Designing a minibinder for a DUF892 family protein

The target is a DUF892 family protein from Planctomycetota.

Target sequence: MKADVIHWLNRLLAIHCRSFPQYMRWARPHVPRGRGQEIEALEAIALDQDIMSERISRMVVDADALPRTGEFPMEFTDLHDLDIDYVILTAVRYQEQDVAAIEHLVERLHTAPAARALAEESLGMAKGHLDTLREQAQSIAALKA

Starting binder sequence: DRKRLLAILKRIEVFLEIIEDNISDDHDHDDDDDSFFKYFKIQLAQPMRFIRMIIRILEEKEQ

The two are predicted to dock like this:
């Protein structure tokens, strides 16, 4: 496997390991009574990202390389005291960025069919997660209307 | 080589467990200056999970 393909796979890995849902899993924002469904959706997304992270890591290890999980963005330090509505709106924004980043990686992997197929699965998963988060954001907007 | 990598990762896992335990004991401080401390705790907790996953994958391949 070429070194650039391993690099792009490790970028894909970092997207799933260092996502906003992964961060919120540990940051544990205050959740008002009756709003647990929103945080549970973020936790469910993070669990899906764990499964994908393992698949990507196996491909990197199978290529005799070391998986690299990256670092959470330092901007996440600004997000510790958000209310749950802002958490969901912020999650939508970061998920949109992640979808765009995965789309870029799929294009870069055109020479590596197995890695590209895995990135395409990641993209489909991330788009489904974005749809879920957008539905929650729409419900927030409807309640405030 | 995979066997050397596995031994290194197991040593890193032990070291990170010690750090994580020490950080968790200090996490009760709650003000704005602690946001970077919380970030570093979160930054370390995630590698523990992934190092354990990588160790498992490497152990499976030694079969």
């Amino acid at each position: 496997m070429k070194a650039d393909v391993i690099h792009w796979l490790n970028r894909l890995l970092a997207i799933h390991c260092r996502s906003f849902p992964q961060y919120m899993r540990w940051a544990r924002p205050h959740v008002p009574r009756g709003r647990g469904q929103e945080i549970e959706a973020l936790e469910a997304i993070a669990l899906d990202q764990d499964i994908m992270s393992e698949r990507i890591s196996r491909m990197v290890v199978d290529a005799d390389a070391l998986p690299r999980t990256g670092e959470f963005p330092m901007e996440f330090t600004d997000l510790h005291d958000l209310d749950i509505d802002y958490v969901i709106l912020t999650a939508v924004r970061y998920q949109e960025q992640d979808v765009a980043a995965i789309e870029h990686l799929v294009e870069r992997l055109h020479t590596a069919p197995a890695a590209r197929a895995l990135a395409e699965e990641s993209l489909g998963m991330a788009k489904g997660h974005l749809d879920t988060l957008r539905e929650q954001a729409q419900s927030i907007a409807a309640l405030k209307a | 080589d995979r066997k050397r990598l596995l031994a290194i990762l197991k040593r890193i896992e032990v070291f990170l467990e010690i750090i994580e335990d020490n950080i968790s004991d200090d996490h009760d401080h709650d003000d704005d200056d602690d946001s970077f401390f919380k970030y570093f705790k979160i930054q370390l907790a995630q590698p523990m999970r992934f190092i354990r996953m990588i160790i498992r994958i490497l152990e499976e391949k030694e079969q």

All structures and outcomes here are computed, from predicted models assessed where the two proteins meet, and none is measured.

1. What happens when the binder takes p.Leu5Asn in its first helix and p.Glu60Asp in its second? Prediction: The pair comes out about level with the starting design, which remains the running best. Leu5 originally rests on target Leu66, and Glu60 forms a salt bridge with target Arg58. The variant cannot be placed reliably, so its contacts cannot explain the tie.

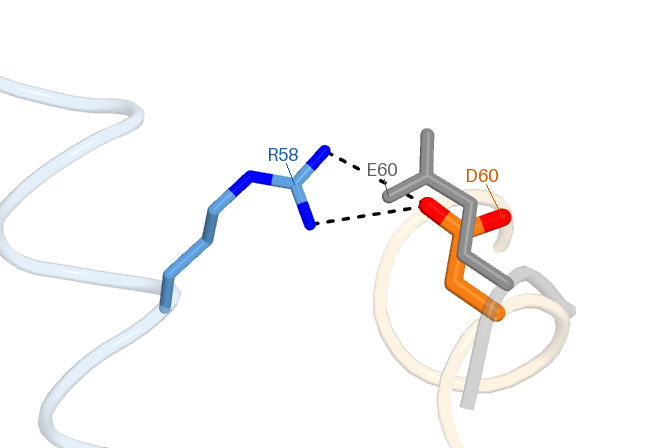
The p.Glu60Asp swap beside target Arg58, with the old side chain gray, the new one orange and target residues blue. Dashes in these pictures mark polar contacts in a single prediction; some don't hold up in repeat predictions, and the text doesn't count them.

2. How do p.Phe50Ile and p.Met53Thr, both in the second helix, fare? Prediction: They come out far ahead and give a new running best. Ile50 keeps the phenylalanine's contacts with target Cys17 and Thr69, trading Ser53 for Pro67. Thr53 still meets target Glu54 but also leaves Ser53. Nearby, the backbone of binder Gln43 gains a hydrogen bond to target Arg18, and binder Gln46 switches its hydrogen bond from the target's Cys17 backbone to Gln22. Smaller side chains may let the helix settle better, though neither swap can be credited alone.

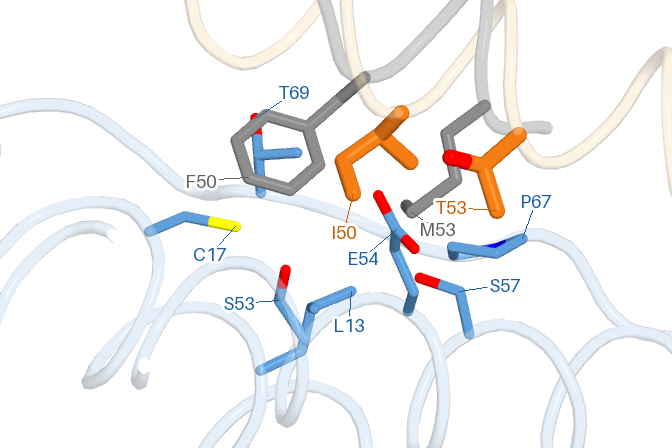
The p.Phe50Ile and p.Met53Thr swaps near target Cys17, Ser53, Glu54, Pro67 and Thr69.

3. What do p.Ile42Ala and p.Ile54Met do along the same helix? Prediction: The calculation favors them, and both join the running best. Ala42 gives up target Ala27 but stays against Tyr23, Trp26 and Phe72, so a methyl group appears sufficient among these aromatic rings. Met54 touches target Val61 and Pro67, as isoleucine did. The contacts do not reveal which swap helps.

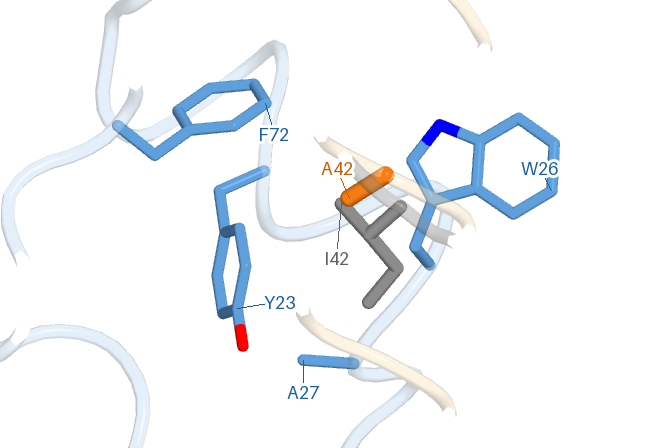
The p.Ile42Ala swap among target Tyr23, Trp26, Ala27 and Phe72.

4. Where do p.Gln43Arg and p.Pro47Ala leave the design? Prediction: It falls behind, and the running best stands. Gln43 hydrogen-bonds to target Arg18 and the backbone of Phe72. Arg43 loses these bonds and forms a salt bridge with target Glu71, apparently a poor exchange. Pro47 only grazes target Arg18 and Thr69, and Ala47 makes no lasting contact.

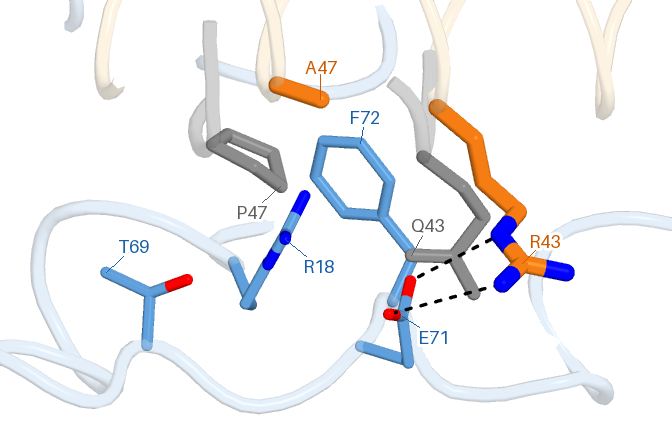
The p.Gln43Arg and p.Pro47Ala swaps near target Arg18, Thr69, Glu71 and Phe72.

5. What follows from p.Leu5Ile and p.Arg49Asn, one in each helix? Prediction: The pair is strongly disfavored and is dropped. Leu5 only brushes target Leu66 at this stage, whereas Arg49 forms salt bridges with target Asp50 and Glu54 and hydrogen-bonds to Ser53. The variant has no dependable modelled position, but a short, neutral asparagine could not supply those charge pairs.

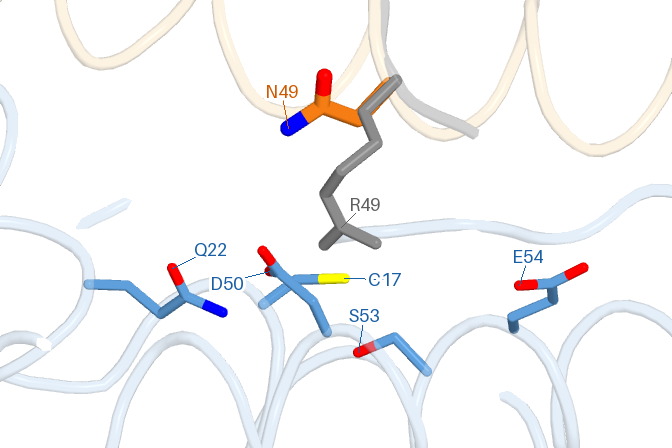
The p.Arg49Asn swap near target Asp50, Ser53 and Glu54.

6. How does p.Arg49His do alone? Prediction: It comes out far behind and is not kept. The model again finds no reliable placement. Histidine is shorter than arginine and mostly uncharged at neutral pH, so this single swap suggests that target Asp50 and Glu54 call for a long, positive partner.

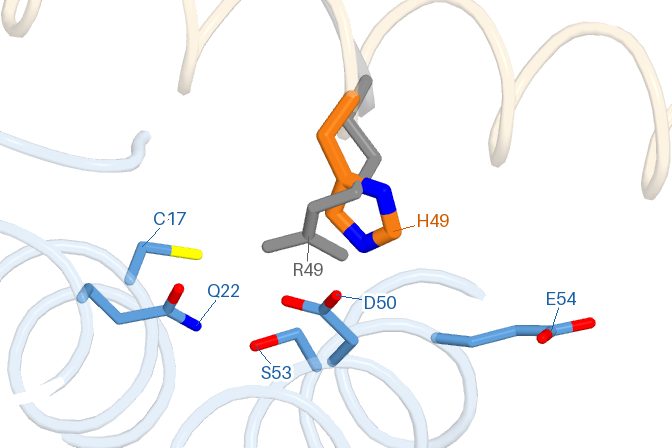
The p.Arg49His swap near target Asp50, Ser53 and Glu54.

7. What comes of p.Ala42Leu with p.Ala45Glu, one helical turn apart? Prediction: The calculation strongly disfavors them, leaving the running best unchanged. Leu42 keeps the alanine's contacts and adds target Ala27, while Glu45 lies on target Trp26 as Ala45 did. Binder Tyr39, however, loses target Tyr23. Extra bulk may crowd this aromatic patch, or a negative charge may sit poorly against the tryptophan.

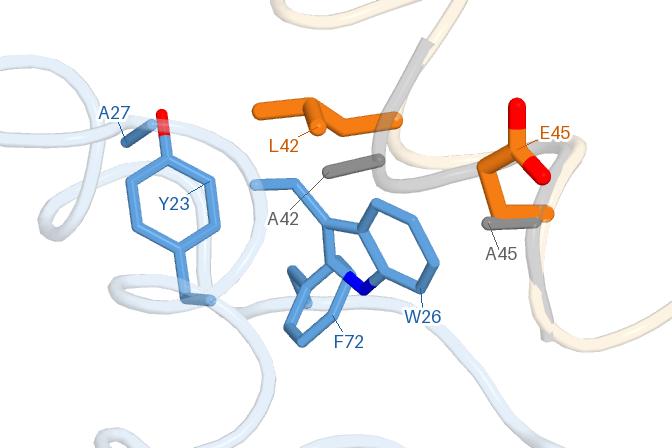
The p.Ala42Leu and p.Ala45Glu swaps beside target Tyr23, Trp26, Ala27 and Phe72.

8. What is the effect of p.Thr53Arg in the second helix? Prediction: It comes out ahead and becomes part of the running best. Threonine simply lies against target Glu54, while arginine adds a salt bridge to it, the likely source of the gain. Contacts also shift elsewhere: binder Leu5 picks up target Val61 and Asp64, and binder Ile12 reaches Leu66, although binder Ile50 leaves target Cys17 and Met54 leaves Pro67.

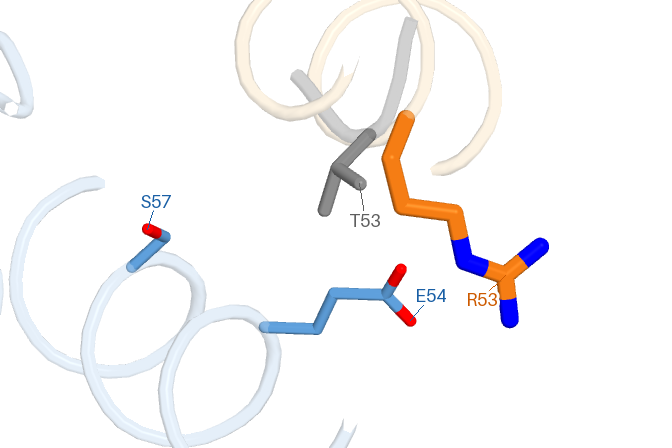
The p.Thr53Arg swap beside target Glu54 and Ser57.

9. How do p.Ser35Pro and p.Arg49His fare together? Prediction: They land far behind, and neither is retained. Ser35 normally touches target His80, but the variant's position is too uncertain to read contacts from. Histidine at binder position 49 was already costly in round 6, probably through losing the salt bridges, so this says little about the proline.

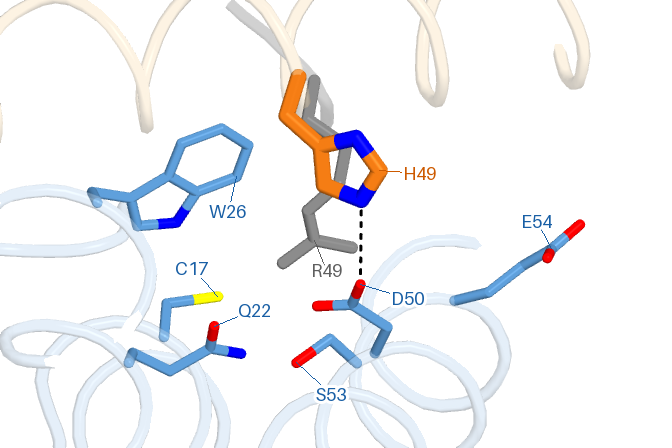
The p.Arg49His swap near target Trp26, Asp50, Ser53 and Glu54.

10. What about p.Leu5Trp with p.Ser35Pro? Prediction: This combination is heavily disfavored and is set aside. Leu5 now nestles against target Val61, Asp64, Ala65 and Leu66, where tryptophan may be too large. Proline lacks a backbone NH and could alter the helix near target His80. With no trustworthy model of the complex, either explanation remains possible.

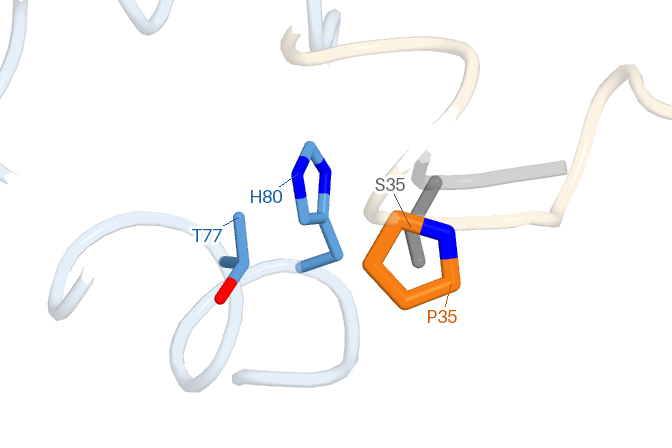
The p.Ser35Pro swap near target Thr77 and His80.

11. What results from p.Asp33Glu in a loop and p.Gln43Phe in the second helix? Prediction: The design drops far behind, and the running best holds. Neither acid at binder position 33 touches the target consistently. Phe43 retains the bond from its own backbone to target Arg18, but loses the side-chain hydrogen bonds and the packing against target Glu71 and Phe72. A ring cannot stand in for glutamine's amide, which makes this swap the likelier cause.

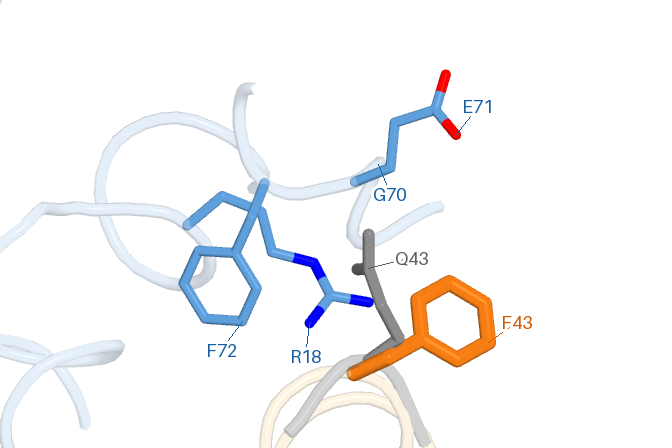
The p.Gln43Phe swap near target Arg18, Glu71 and Phe72.

12. How does the calculation treat p.Tyr39Trp with p.Lys41Ile? Prediction: It disfavors the pair, which is discarded. Like tyrosine, Trp39 lies against target Tyr23, Phe72, Met74 and Thr77 and hydrogen-bonds to the Phe72 backbone, and it adds packing and a backbone bond with Pro73. Ile41 hardly reaches target Trp26, which lysine's long chain lay against. That loss may outweigh the new contacts, but the swaps are not separated.

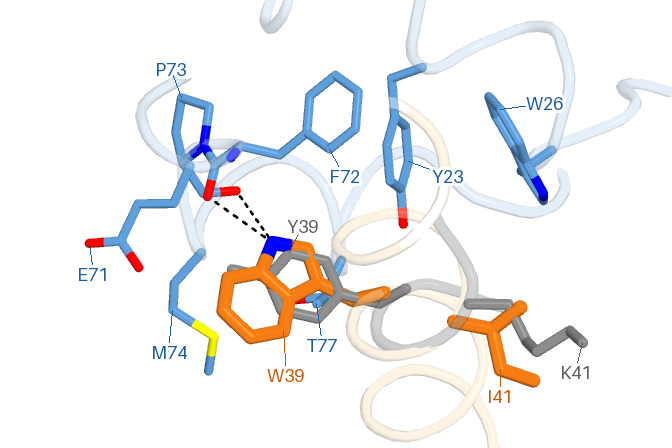
The p.Tyr39Trp and p.Lys41Ile swaps near target Tyr23, Trp26, Phe72, Pro73 and Met74.

13. Where do p.Lys41Leu and p.Gln43Lys put the design? Prediction: It comes out well behind the running best, which stays. No convincing placement emerges. Leucine may not reproduce lysine's contact with target Trp26, and lysine cannot accept a hydrogen bond from target Arg18 as glutamine can. Rounds 4 and 11 also point toward keeping Gln43, although each includes a second swap.

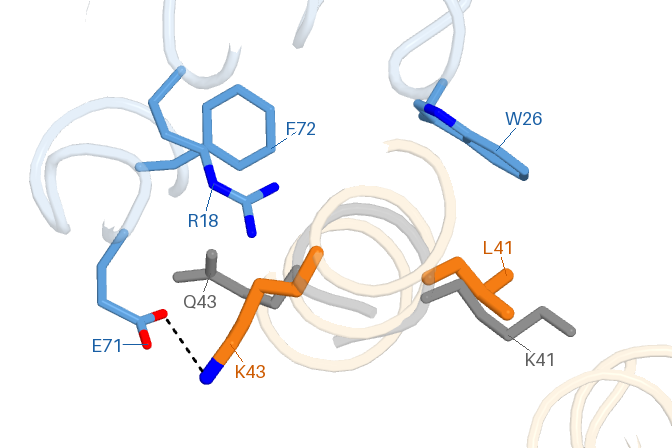
The p.Gln43Lys and p.Lys41Leu swaps near target Arg18, Trp26, Glu71 and Phe72.

14. What does p.Tyr39Asn do by itself? Prediction: It is strongly disfavored and goes no further. The model cannot settle on a bound arrangement. Asparagine can form hydrogen bonds, but it presumably lacks the reach and broad surface with which tyrosine spans target Tyr23, Phe72, Met74 and Thr77.

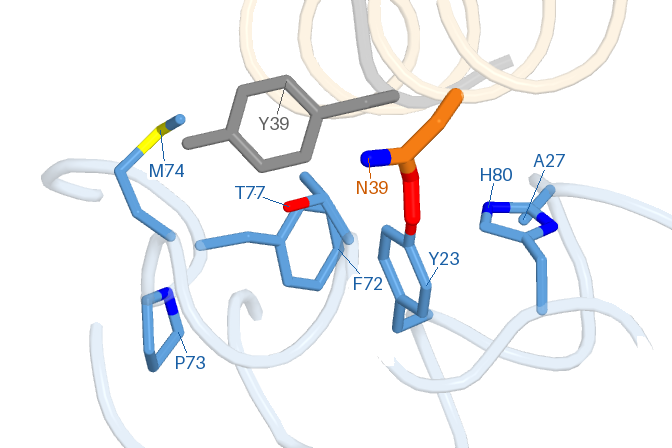
The p.Tyr39Asn swap amid target Tyr23, Phe72, Met74 and Thr77.

15. How do p.Ser35Arg and p.Leu58Phe, at opposite ends of the second helix, fare? Prediction: They trail far behind and are not adopted. Ser35 sits against target His80 and Leu58 against target Val61. Both replacements are bulkier and might not fit, but the variant's placement is too doubtful to identify a cause.

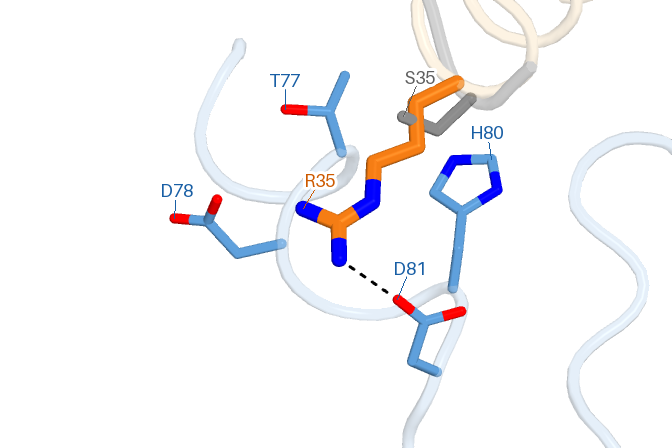
The p.Ser35Arg swap near target Thr77, Asp78, His80 and Asp81.

16. What happens with p.Tyr39Ile? Prediction: It comes out behind, so tyrosine stays. Isoleucine holds on to target Tyr23, Met74 and Thr77 but loses both the packing and the backbone hydrogen bond at Phe72. The setback is milder than with asparagine, suggesting that nonpolar bulk does part of tyrosine's job and the link to Phe72 adds to it.

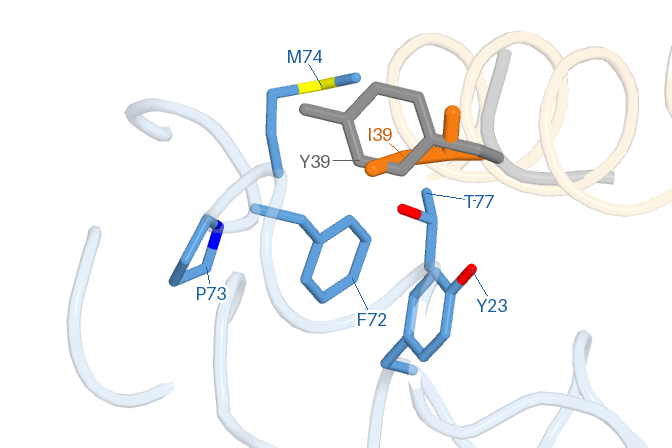
The p.Tyr39Ile swap amid target Tyr23, Phe72, Met74 and Thr77.

17. What do p.Gln46Leu and p.Arg49Trp bring to the middle of the second helix? Prediction: The calculation strongly disfavors them, and neither is kept. Gln46 touches target Cys17, Arg18 and Phe72 and hydrogen-bonds to Gln22, a bond leucine cannot make. Tryptophan cannot replace Arg49's salt bridges. The variant's placement is unresolved, but the result fits the other losses of arginine here.

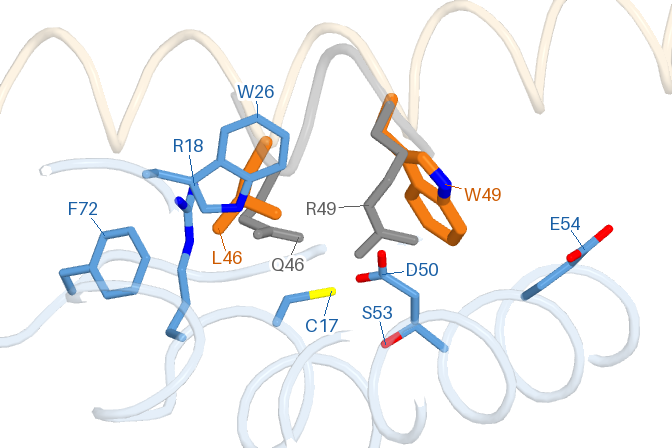
The p.Gln46Leu and p.Arg49Trp swaps near target Cys17, Arg18, Asp50, Glu54 and Phe72.

The best design overall comes from round 8 and carries p.Ile42Ala, p.Phe50Ile, p.Met53Arg and p.Ile54Met. It comes out far ahead of the start in the prediction, with a confidently modelled interface.

Final binder sequence: DRKRLLAILKRIEVFLEIIEDNISDDHDHDDDDDSFFKYFKAQLAQPMRIIRRMIRILEEKEQ

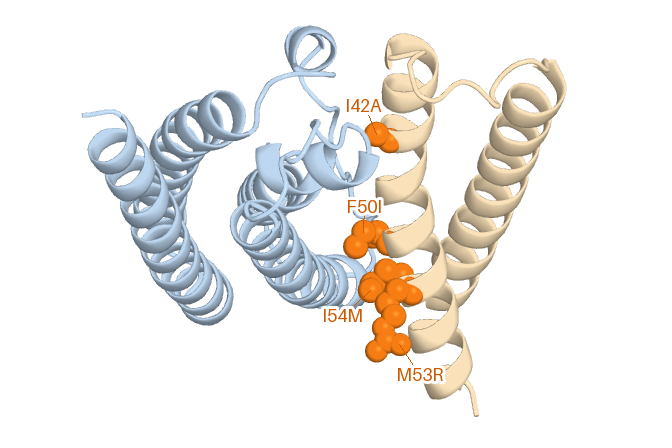
The final complex, with the target pale blue, the binder pale orange and side chains that differ from the start as orange spheres.

For this target, the predictions favor an interface carried mainly by the binder's second helix. Single swaps give the clearest evidence: arginine at binder positions 49 and 53, facing the target's acidic Asp50 and Glu54, and tyrosine at 39, spanning target Tyr23, Phe72, Met74 and Thr77.

Paired swaps more tentatively favor small alanines at binder positions 42 and 45, along with Lys41, against target Trp26, and glutamines at 43 and 46 for hydrogen bonds to target Arg18, Gln22 and the Phe72 backbone. Nonpolar Ile50 and Met54 continue the binder's contact toward target Pro67 and Val61, while binder Leu5 and Ile12 cover target Leu66.

The predictions argue against removing the positive charge at binder position 49, shrinking Tyr39 or replacing Gln43's amide. They also caution against adding bulk or negative charge beside target Trp26.